# Substitutions in an antibody Fv against PilN

The target was the fimbrial assembly protein PilN from Candidatus Electrothrix marina.

Target sequence: MPTSLDLHVTRLIVDQDSVELTGTTDAFKNVNTIKSLLAESDRYADVNIVSATNGKEGEGIRFEIKLQLAGAEGENP

Starting Fv: VH: QVQLQQSGAELVKPGASVKLSCKASGYTSLFMRFYWVKQRPGQGLEWIGEILLANGKTNFNEKFKSKATLTVDKSSSTAYMQLSSLTSEDSAVYYCTRKYSLKYWGQGTLVTVSA VL: DIQMTQSPASLSVSVGETVTITCRASENIEGYLAWYQQKQGKSPQLLVYATDLLADGVPSRFSGSGSGTQYSLKINSLQSEDFGSYYCQHTYNIPRTFGGGTKLEIK

Backbone model:
Amino acid sequence: MPTSLDLHVTRLIVDQDSVELTGTTDAFKNVNTIKSLLAESDRYADVNIVSATNGKEGEGIRFEIKLQLAGAEGENP
Amino acid sequence: QVQLQQSGAELVKPGASVKLSCKASGYTSLFMRFYWVKQRPGQGLEWIGEILLANGKTNFNEKFKSKATLTVDKSSSTAYMQLSSLTSEDSAVYYCTRKYSLKYWGQGTLVTVSA
Amino acid sequence: DIQMTQSPASLSVSVGETVTITCRASENIEGYLAWYQQKQGKSPQLLVYATDLLADGVPSRFSGSGSGTQYSLKINSLQSEDFGSYYCQHTYNIPRTFGGGTKLEIK
């Protein structure tokens, strides 16, 4: 059971239809945990990890998550 | 106090269609998704697909794409699954669920396909 | 499709023992894995999501672990109410495939 979640938000850009969340954490697993928690909220039409990469020395893992606020239009595949 | 109330058991003939319903109550949101899961005796659980209440956008397990049609009614927070061209392989309990982690489950709807 | 291979298929154990159920994914699922318990005649119930996050109300004797393609559910000090069927499911991509299940029996 995780005892804590290391999360440092570095940028938050809020548009009419989306939120872009950029931050750092100390493990790749934490990015997936953050996505899972956001997806559970039912506050967003979609939650997508845009990137997760090793940062420069001392930065840990850099990530970007995009949150869709407006309902995505139905797409016929 | 989140609840998912599913429609009652169905006994249907091969070749027919059936439409199952799932009404959400308690906390609801236009951004909620409904998920559908099939359970045949002895075969475990199969993920059928999902639908977003806000816009009706769906994603399917390809196995079920021609069998199941998913729709929603925003005003009643109700999801529907229509199963077509029924065969004995479609006899199962069908569950609706909510939350990405499938936290909330309806009571299930038994569909029996019998000649 | 990502295949989920769950083992053992069945297990007979005594109350008080520690049980481990495993689930192997055919591809890296990056920790997007959930565990469900289903008692006979009932709907499944979420136990664990995101590998190791316990769902609300789940006793602390349950724990999840794993990474990559290998995941486990551990039940410490098994109680009589813990018997039933257990399923893993990946939540990595479409379709969100379940494992074949583990039937946990007393004795």

All structures and binding outcomes described here were predicted by computer, not measured.

## Mutant 1: heavy-chain F31→Y / light-chain E30→D

Heavy-chain F31 (numbering is sequential along each chain) lay in CDR-H1, against target R43, Y44, A45, L69 and A70. Light-chain E30, in CDR-L1, made a hydrogen bond through its backbone to target N32.

Computed binding hardly moved, and the starting Fv remained the working design. The tyrosine met the same residues as the phenylalanine, and the aspartate kept the bond to N32. Both substitutions were conservative, and a bond made by the backbone can often survive a shorter side chain.

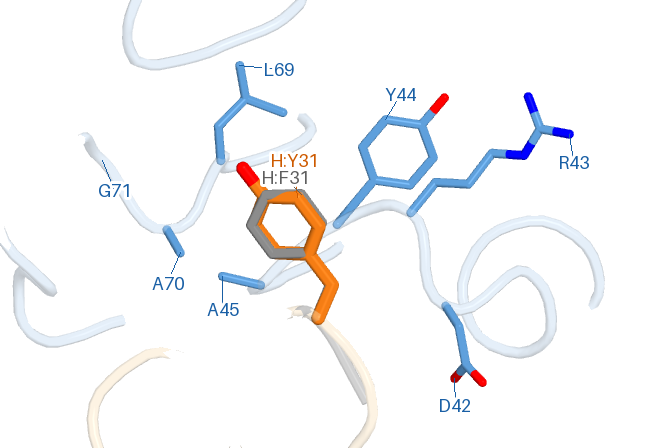
Heavy-chain F31→Y beside target R43, Y44, A45, L69 and A70, with the old side chain in gray, the new one in orange and target residues in blue. Each close-up shows one of several predicted models, with close polar atoms joined by dashes; the text goes by what most predictions agree on, which may be fewer bonds.

## Mutant 2: heavy-chain R33→K / heavy-chain K57→F

Heavy-chain R33, in CDR-H1, formed a hydrogen bond with the backbone of A45 in a target strand. Heavy-chain K57, in CDR-H2, only grazed target E73.

The mutant ranked far worse and was dropped, and its position on the target could not be predicted reliably. Lysine retains the charge of arginine but lacks its broad, flat hydrogen-bonding group, so it may have failed to hold the strand. The new phenylalanine could also have contributed.

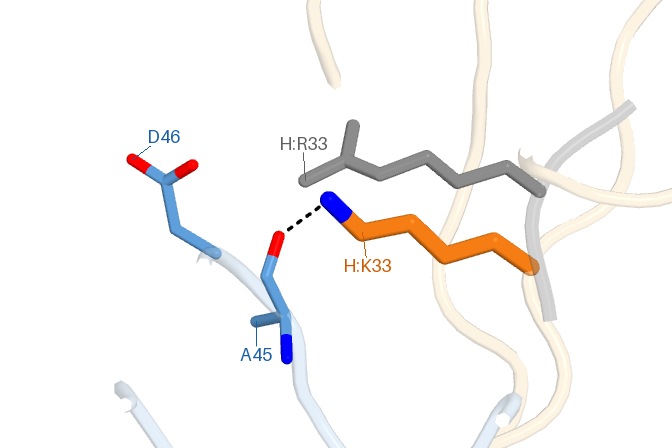
Heavy-chain R33→K near target A45 and D46.

## Mutant 3: heavy-chain K99→E

Heavy-chain K99, in CDR-H3, lay against target E40 and D42, where a helix gives way to a loop. It donated a hydrogen bond to the E40 backbone and formed a salt bridge with D42.

Reversing its charge sent computed binding sharply down, so the lysine stayed. No dependable complex emerged. Glutamate could supply neither the donor nor the positive charge, and it was probably repelled by the acidic target residues.

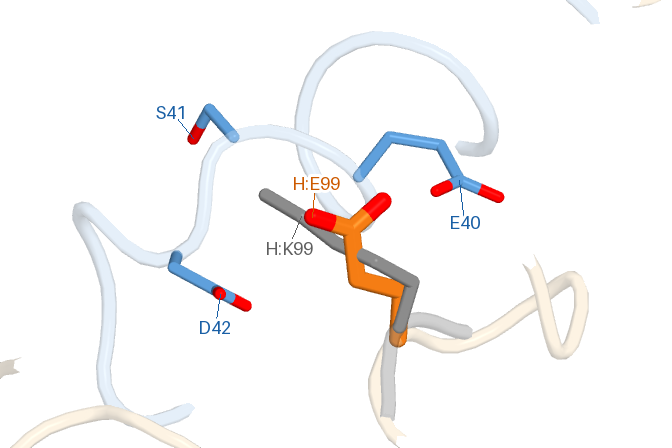
Heavy-chain K99→E, laid onto the earlier design's pose, beside target E40, S41 and D42.

## Mutant 4: heavy-chain Y100→F / light-chain L53→G

Heavy-chain Y100, in CDR-H3, rested on A39 of the target helix. Light-chain L53, in CDR-L2, made hydrophobic contact with target P2 and L37.

The modelled interaction became much weaker, with no well-defined binding arrangement, and neither substitution was kept. Glycine removed the leucine side chain entirely and may have loosened its loop, which offered a plausible explanation. Loss of the tyrosine hydroxyl could not be excluded as a cause.

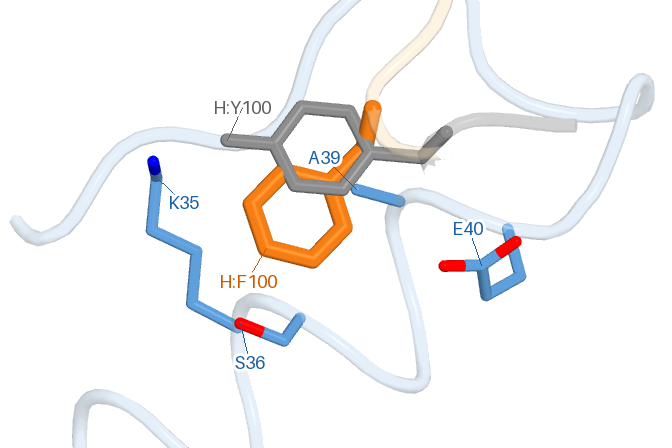
Heavy-chain Y100→F near target K35, S36, A39 and E40.

## Mutant 5: heavy-chain K99→I

Here isoleucine replaced the heavy-chain lysine that bonded to the backbone of target E40 and paired with D42.

This mutant was expected to be a far weaker binder and was discarded. Its placement on the target was uncertain. Because isoleucine is uncharged, repulsion could not explain both results at this position. More likely, the interface depended on the lysine's reach and its positive, hydrogen-bonding tip.

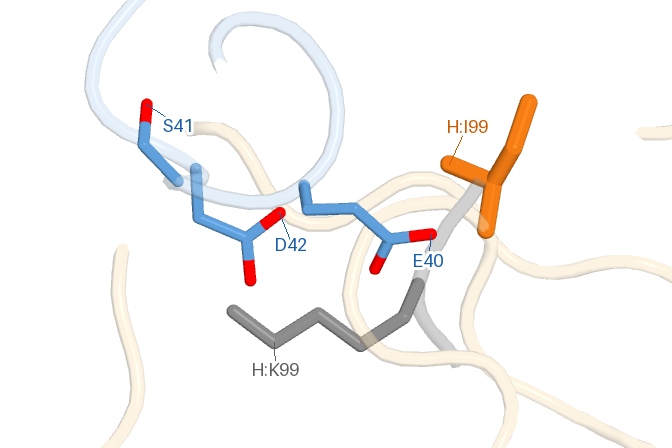
Heavy-chain K99→I, laid onto the earlier design's pose, beside target E40, S41 and D42.

## Mutant 6: light-chain A50→P

Light-chain A50, in CDR-L2, had only marginal contact with target K29 and S36.

Computed binding went down, and alanine was retained. The prediction did not settle on a trustworthy complex, and the slight original contacts did little to explain the loss. Proline restricts the backbone and removes its amide hydrogen, so it may have distorted the loop carrying light-chain D52, which paired with target K29.

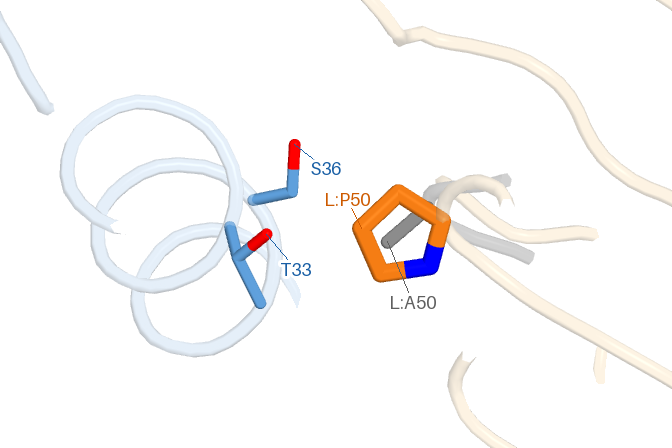
Light-chain A50→P near target T33 and S36.

## Mutant 7: heavy-chain S101→W

Heavy-chain S101, in CDR-H3, formed hydrogen bonds to target E40 through both its backbone and its side chain.

With tryptophan there, the design ranked far worse and could not be placed with confidence, so the serine stayed. The substitution removed a hydroxyl suited to the glutamate's carboxylate. The large ring probably also kept the loop backbone from approaching closely.

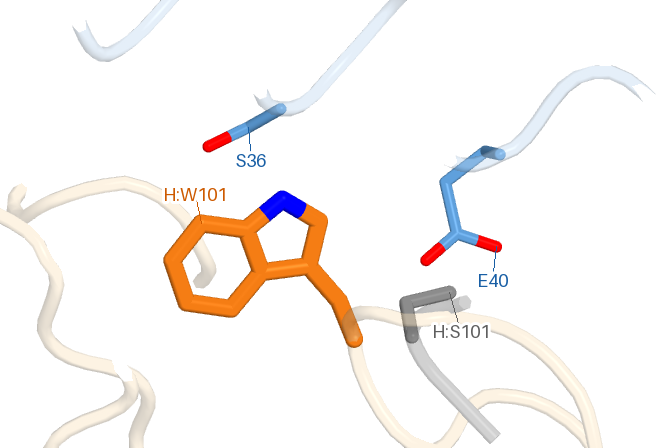
Heavy-chain S101→W near target S36 and E40.

## Mutant 8: heavy-chain F31→A

The ring of heavy-chain F31 spanned target R43, Y44 and A45 on one side and L69 and A70 on the other. Alanine cut this side chain back to a methyl group.

Computed binding rose greatly, and the mutant became the working design. A31 touched only R43 and Y44, so the contacts alone did not account for the gain. The rigid aromatic ring may have fitted awkwardly between the target segments, and its removal may have let the rest of the interface settle. Touching more residues did not necessarily mean a better fit.

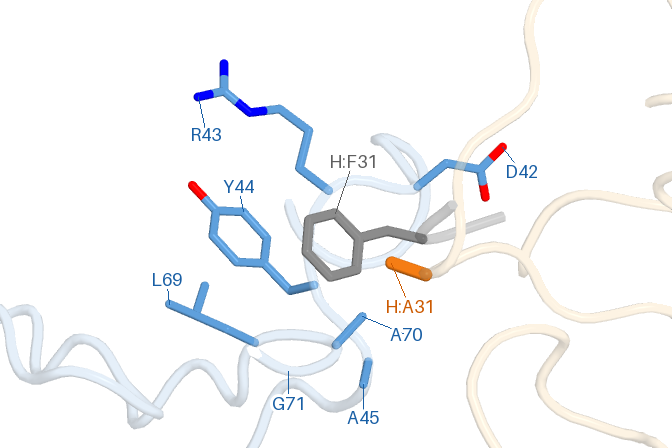
Heavy-chain F31→A among target R43, Y44, A45, L69 and A70.

## Mutant 9: heavy-chain A31→N / light-chain L53→I

In the new working design, heavy-chain A31 met target R43 and Y44, while light-chain L53 leaned on target L37.

The modelled interaction was about as strong as before, and the pair was not adopted. N31 formed hydrogen bonds to the backbone of R43 and A70 and lay against R43, Y44 and A45. I53 preserved the L37 contact. The new bonds may only have repaid the cost of taking an amide out of water, or a gain at one site may have masked a loss at the other.

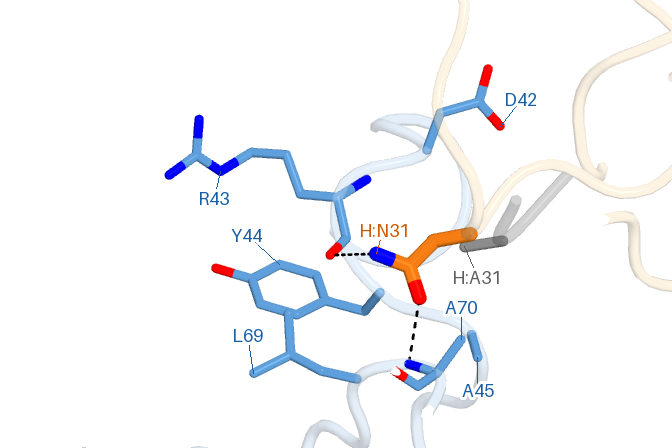
Heavy-chain A31→N beside target R43, Y44, A45 and A70.

## Mutant 10: heavy-chain S101→Q / light-chain Y32→Q

Heavy-chain S101 held target E40 by hydrogen bonds. Light-chain Y32, in CDR-L1, bonded to target N32 and lay along N32 and K35 in the helix.

The expected result was a much weaker binder with no clear docking position, and both substitutions were rejected. Glutamine can form hydrogen bonds, but it was probably too long to mimic the serine and lacked the tyrosine's flat packing surface. Either loss might have been enough.

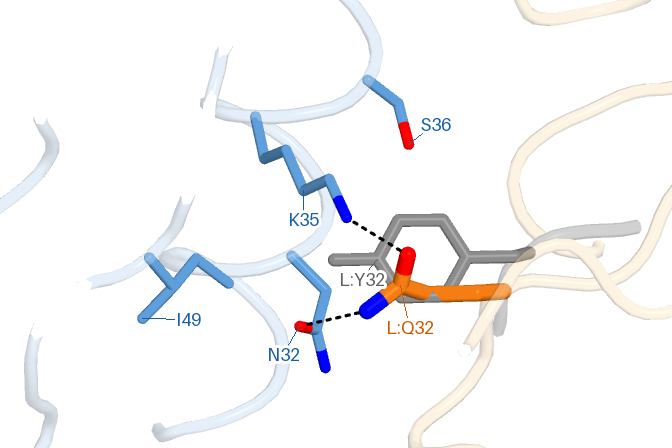
Light-chain Y32→Q near target N32, K35, S36 and I49.

## Mutant 11: heavy-chain Y100→D

Aspartate took the place of heavy-chain Y100, whose ring covered target A39.

Computed binding fell steeply, leaving the working design unchanged. No reliable structure of the complex was obtained. The substitution put a negative charge next to a nonpolar contact and near target E40, and that charge may have mattered more than the missing ring.

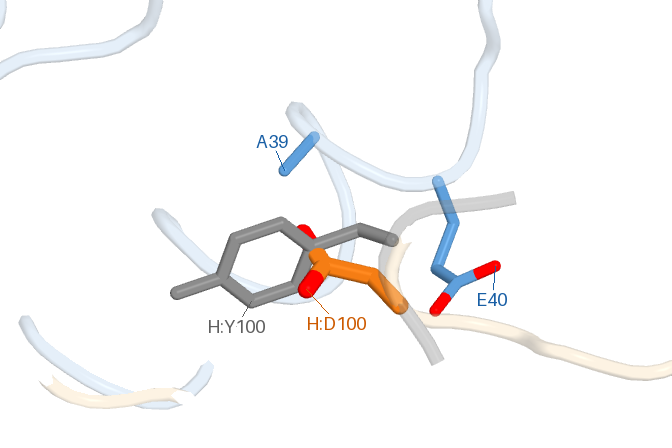
Heavy-chain Y100→D, laid onto the earlier design's pose, beside target A39 and E40.

## Mutant 12: heavy-chain A31→N / light-chain T91→Q

Heavy-chain A31 touched target R43 and Y44. Light-chain T91, in CDR-L3, had no consistent contact with the target.

The mutant ranked better, and both substitutions entered the working design. N31 again bonded to the backbone of R43 and A70 and extended its contact to A45. Q91 made no lasting target contact, and light-chain Y49 lost its packing against target E40.

The same asparagine had brought no net gain in mutant 9, so it could not simply be given the credit. Q91 may have helped indirectly by adjusting neighboring loops, or I53 may have concealed a benefit in the earlier mutant.

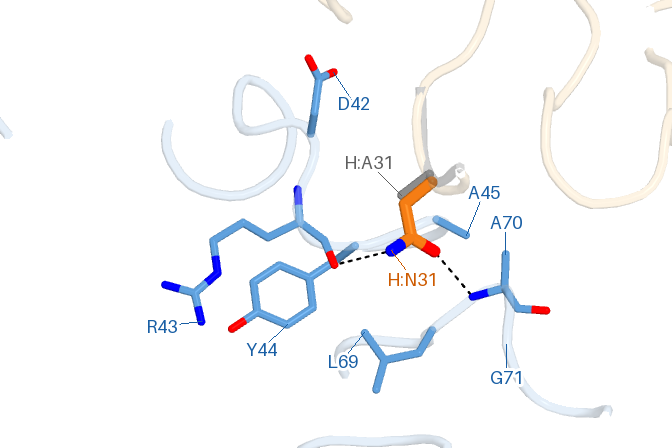
Heavy-chain A31→N among target R43, Y44, A45, L69 and A70.

## Mutant 13: heavy-chain S29→R / heavy-chain Y100→S

Heavy-chain S29, in CDR-H1, touched target D42 and formed a hydrogen bond with its backbone. Heavy-chain Y100 still sat on target A39.

Computed binding stayed about level, and neither substitution was carried forward. R29 lay against D42 and R43 and made a salt bridge to target E73, but it lost the backbone bond and brought its positive charge close to R43. These effects may have cancelled. S100 kept the A39 contact and added a hydrogen bond to target E40. An aromatic ring was therefore dispensable at position 100, at least in this combination.

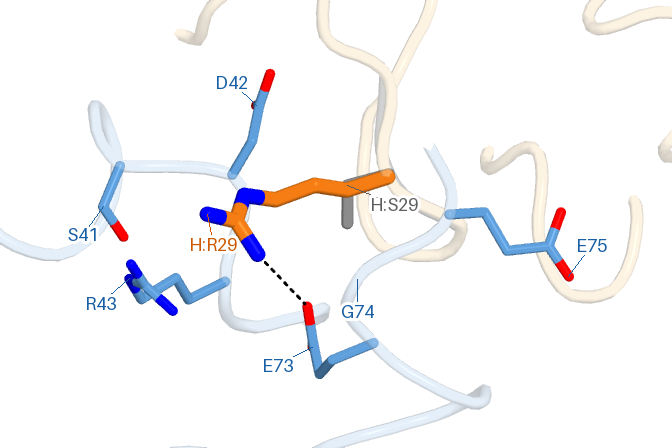
Heavy-chain S29→R near target D42, R43 and E73.

## Mutant 14: heavy-chain N31→Q / light-chain G31→Y

Heavy-chain N31 bonded to the backbone of target R43 and A70 and touched R43, Y44 and A45. Light-chain G31, in CDR-L1, made no persistent target contact.

The modelled interaction grew stronger, and this mutant became the working design. Heavy-chain Q31 kept the bond to A70, exchanged the R43 bond for one to the A45 backbone, and extended its packing to L69. Light-chain Y31 settled against target K29 and N32.

Glutamine seemed able to fill the site once occupied by phenylalanine while flexing to meet its backbone groups. The tyrosine added a broad surface against the helix where glycine had offered none. Their separate contributions were not resolved.

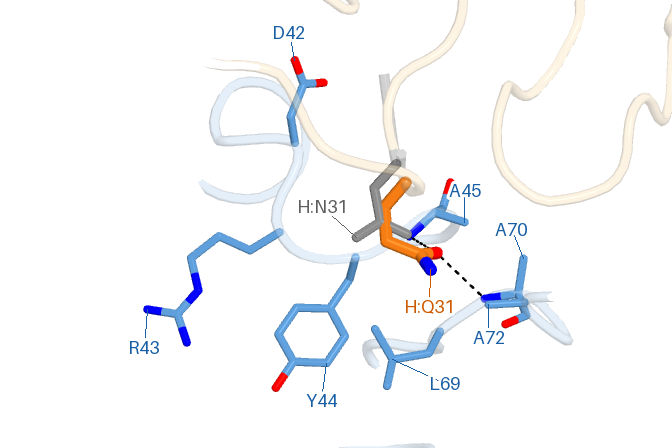
Heavy-chain N31→Q among target R43, Y44, A45, L69 and A70.

## Mutant 15: heavy-chain Q31→R / light-chain Y49→R

Heavy-chain Q31 linked the backbones of target A45 and A70 and lay against R43, Y44, A45 and L69. Light-chain Y49, a framework residue, only brushed target L37 and E40.

The mutant was expected to bind far more weakly and was set aside. Both arginines nevertheless formed salt bridges, heavy-chain R31 with target E73 and light-chain R49 with E40. R31 also bonded to the R43 backbone but gave up the bonds to A45 and A70. Elsewhere, heavy-chain M32 lost contact with target D42, light-chain Y31 with N32, and light-chain L53 with T33. The long, charged side chains apparently gained their partners at the expense of the surrounding fit.

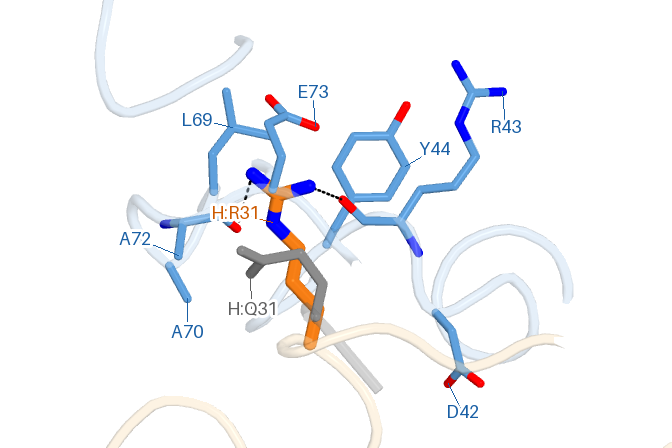
Heavy-chain Q31→R near target R43, Y44, L69 and E73.

## Mutant 16: light-chain Y31→P / light-chain L53→I

Light-chain Y31 covered target K29 and N32, and light-chain L53 lay against target T33 and L37.

Computed binding dropped by a large margin, so the working design stood. P31 touched only N32, while I53 met P2 and L37 but no longer T33. Light-chain Y32 gained a bond to the N32 backbone but lost contact with target K35, and the salt bridge from light-chain D52 to target K29 disappeared.

Since isoleucine had been tolerated in mutant 9, proline was the likelier cause, although this was not tested alone. It may have reshaped CDR-L1 and shifted the light chain along the helix.

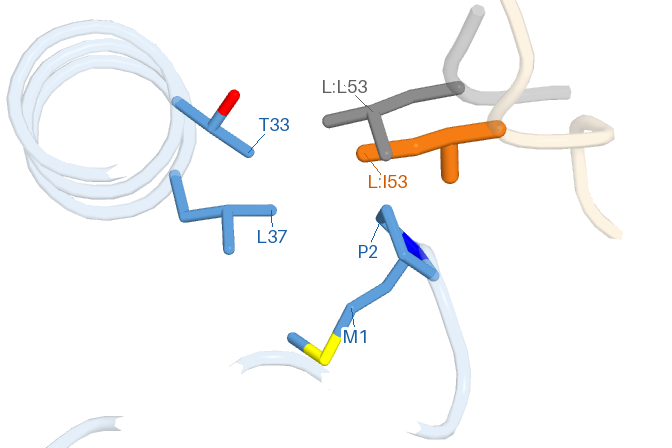
Light-chain L53→I near target P2, T33 and L37.

## Mutant 17: heavy-chain S101→D

Aspartate replaced heavy-chain S101, whose backbone and hydroxyl both bonded to target E40.

The mutant ranked far worse and was not kept. Its binding geometry remained unresolved. Although fairly small, aspartate replaced a hydrogen-bond donor with a negative charge facing another carboxylate. Together with the tryptophan and glutamine results, this suggested a need for a compact, neutral donor.

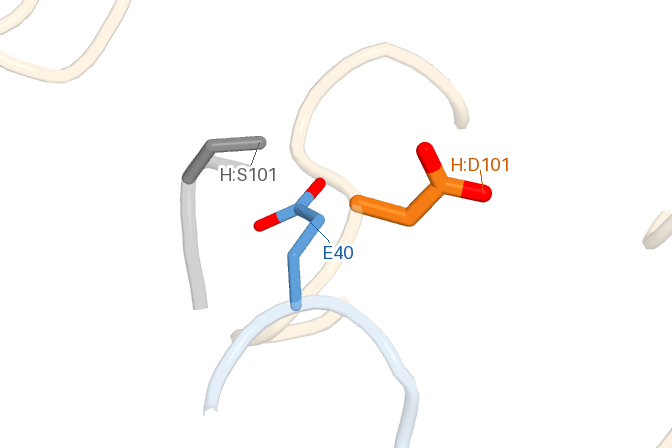
Heavy-chain S101→D, laid onto the earlier design's pose, beside target E40.

## The final design

The best design overall was mutant 14, which differed from the starting Fv by heavy-chain F31→Q / light-chain G31→Y / light-chain T91→Q. It ranked far better than the start, and its interface was predicted with confidence.

Final Fv: VH: QVQLQQSGAELVKPGASVKLSCKASGYTSLQMRFYWVKQRPGQGLEWIGEILLANGKTNFNEKFKSKATLTVDKSSSTAYMQLSSLTSEDSAVYYCTRKYSLKYWGQGTLVTVSA VL: DIQMTQSPASLSVSVGETVTITCRASENIEYYLAWYQQKQGKSPQLLVYATDLLADGVPSRFSGSGSGTQYSLKINSLQSEDFGSYYCQHQYNIPRTFGGGTKLEIK

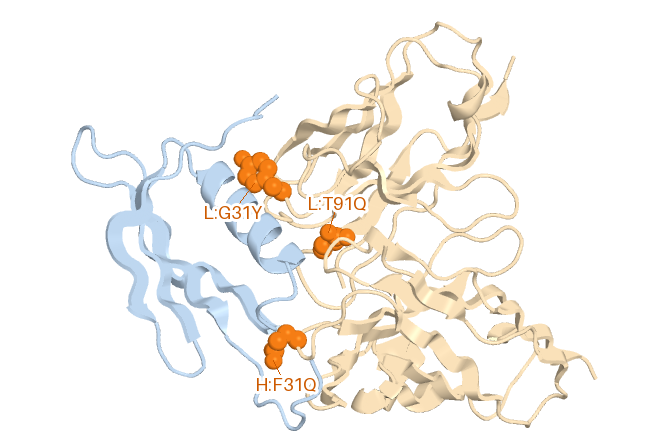
The final complex, with the target in pale blue, the binder in pale orange and the side chains that differ from the start as orange spheres.

## What the predictions favored

At the acidic patch formed by target E40 and D42, the predictions favored positive charge and well-placed hydrogen-bond donors. Heavy-chain R98 and K99 paired with D42, S29 bonded to its backbone, and S101 held E40. Every mutant that replaced K99 or S101 had much lower computed binding. Heavy-chain position 100, over target A39, accommodated tyrosine or, in one combination, serine. Both carry a neutral hydroxyl.

Between target R43–A45 and L69–A70, the favored designs had alanine or a neutral amide at heavy-chain position 31 in place of an aromatic ring, with glutamine in the best of them. Nearby, arginine remained the choice at heavy-chain position 33, where it bonded to the A45 backbone and paired with target D46.

Along the target helix, the favored light chain presented tyrosines at positions 31 and 32 to K29, N32 and K35, an aspartate at 52 to K29, and a leucine at 53 to T33 and L37. Light-chain Q91 accompanied a predicted gain without a clear contact to explain it.

The predictions argued against acidic residues at heavy-chain positions 99 to 101, bulk at 101, and probably proline or glycine in place of the light-chain residues tested along the helix. They also gave no reason to add a salt bridge at the cost of existing backbone bonds and close packing.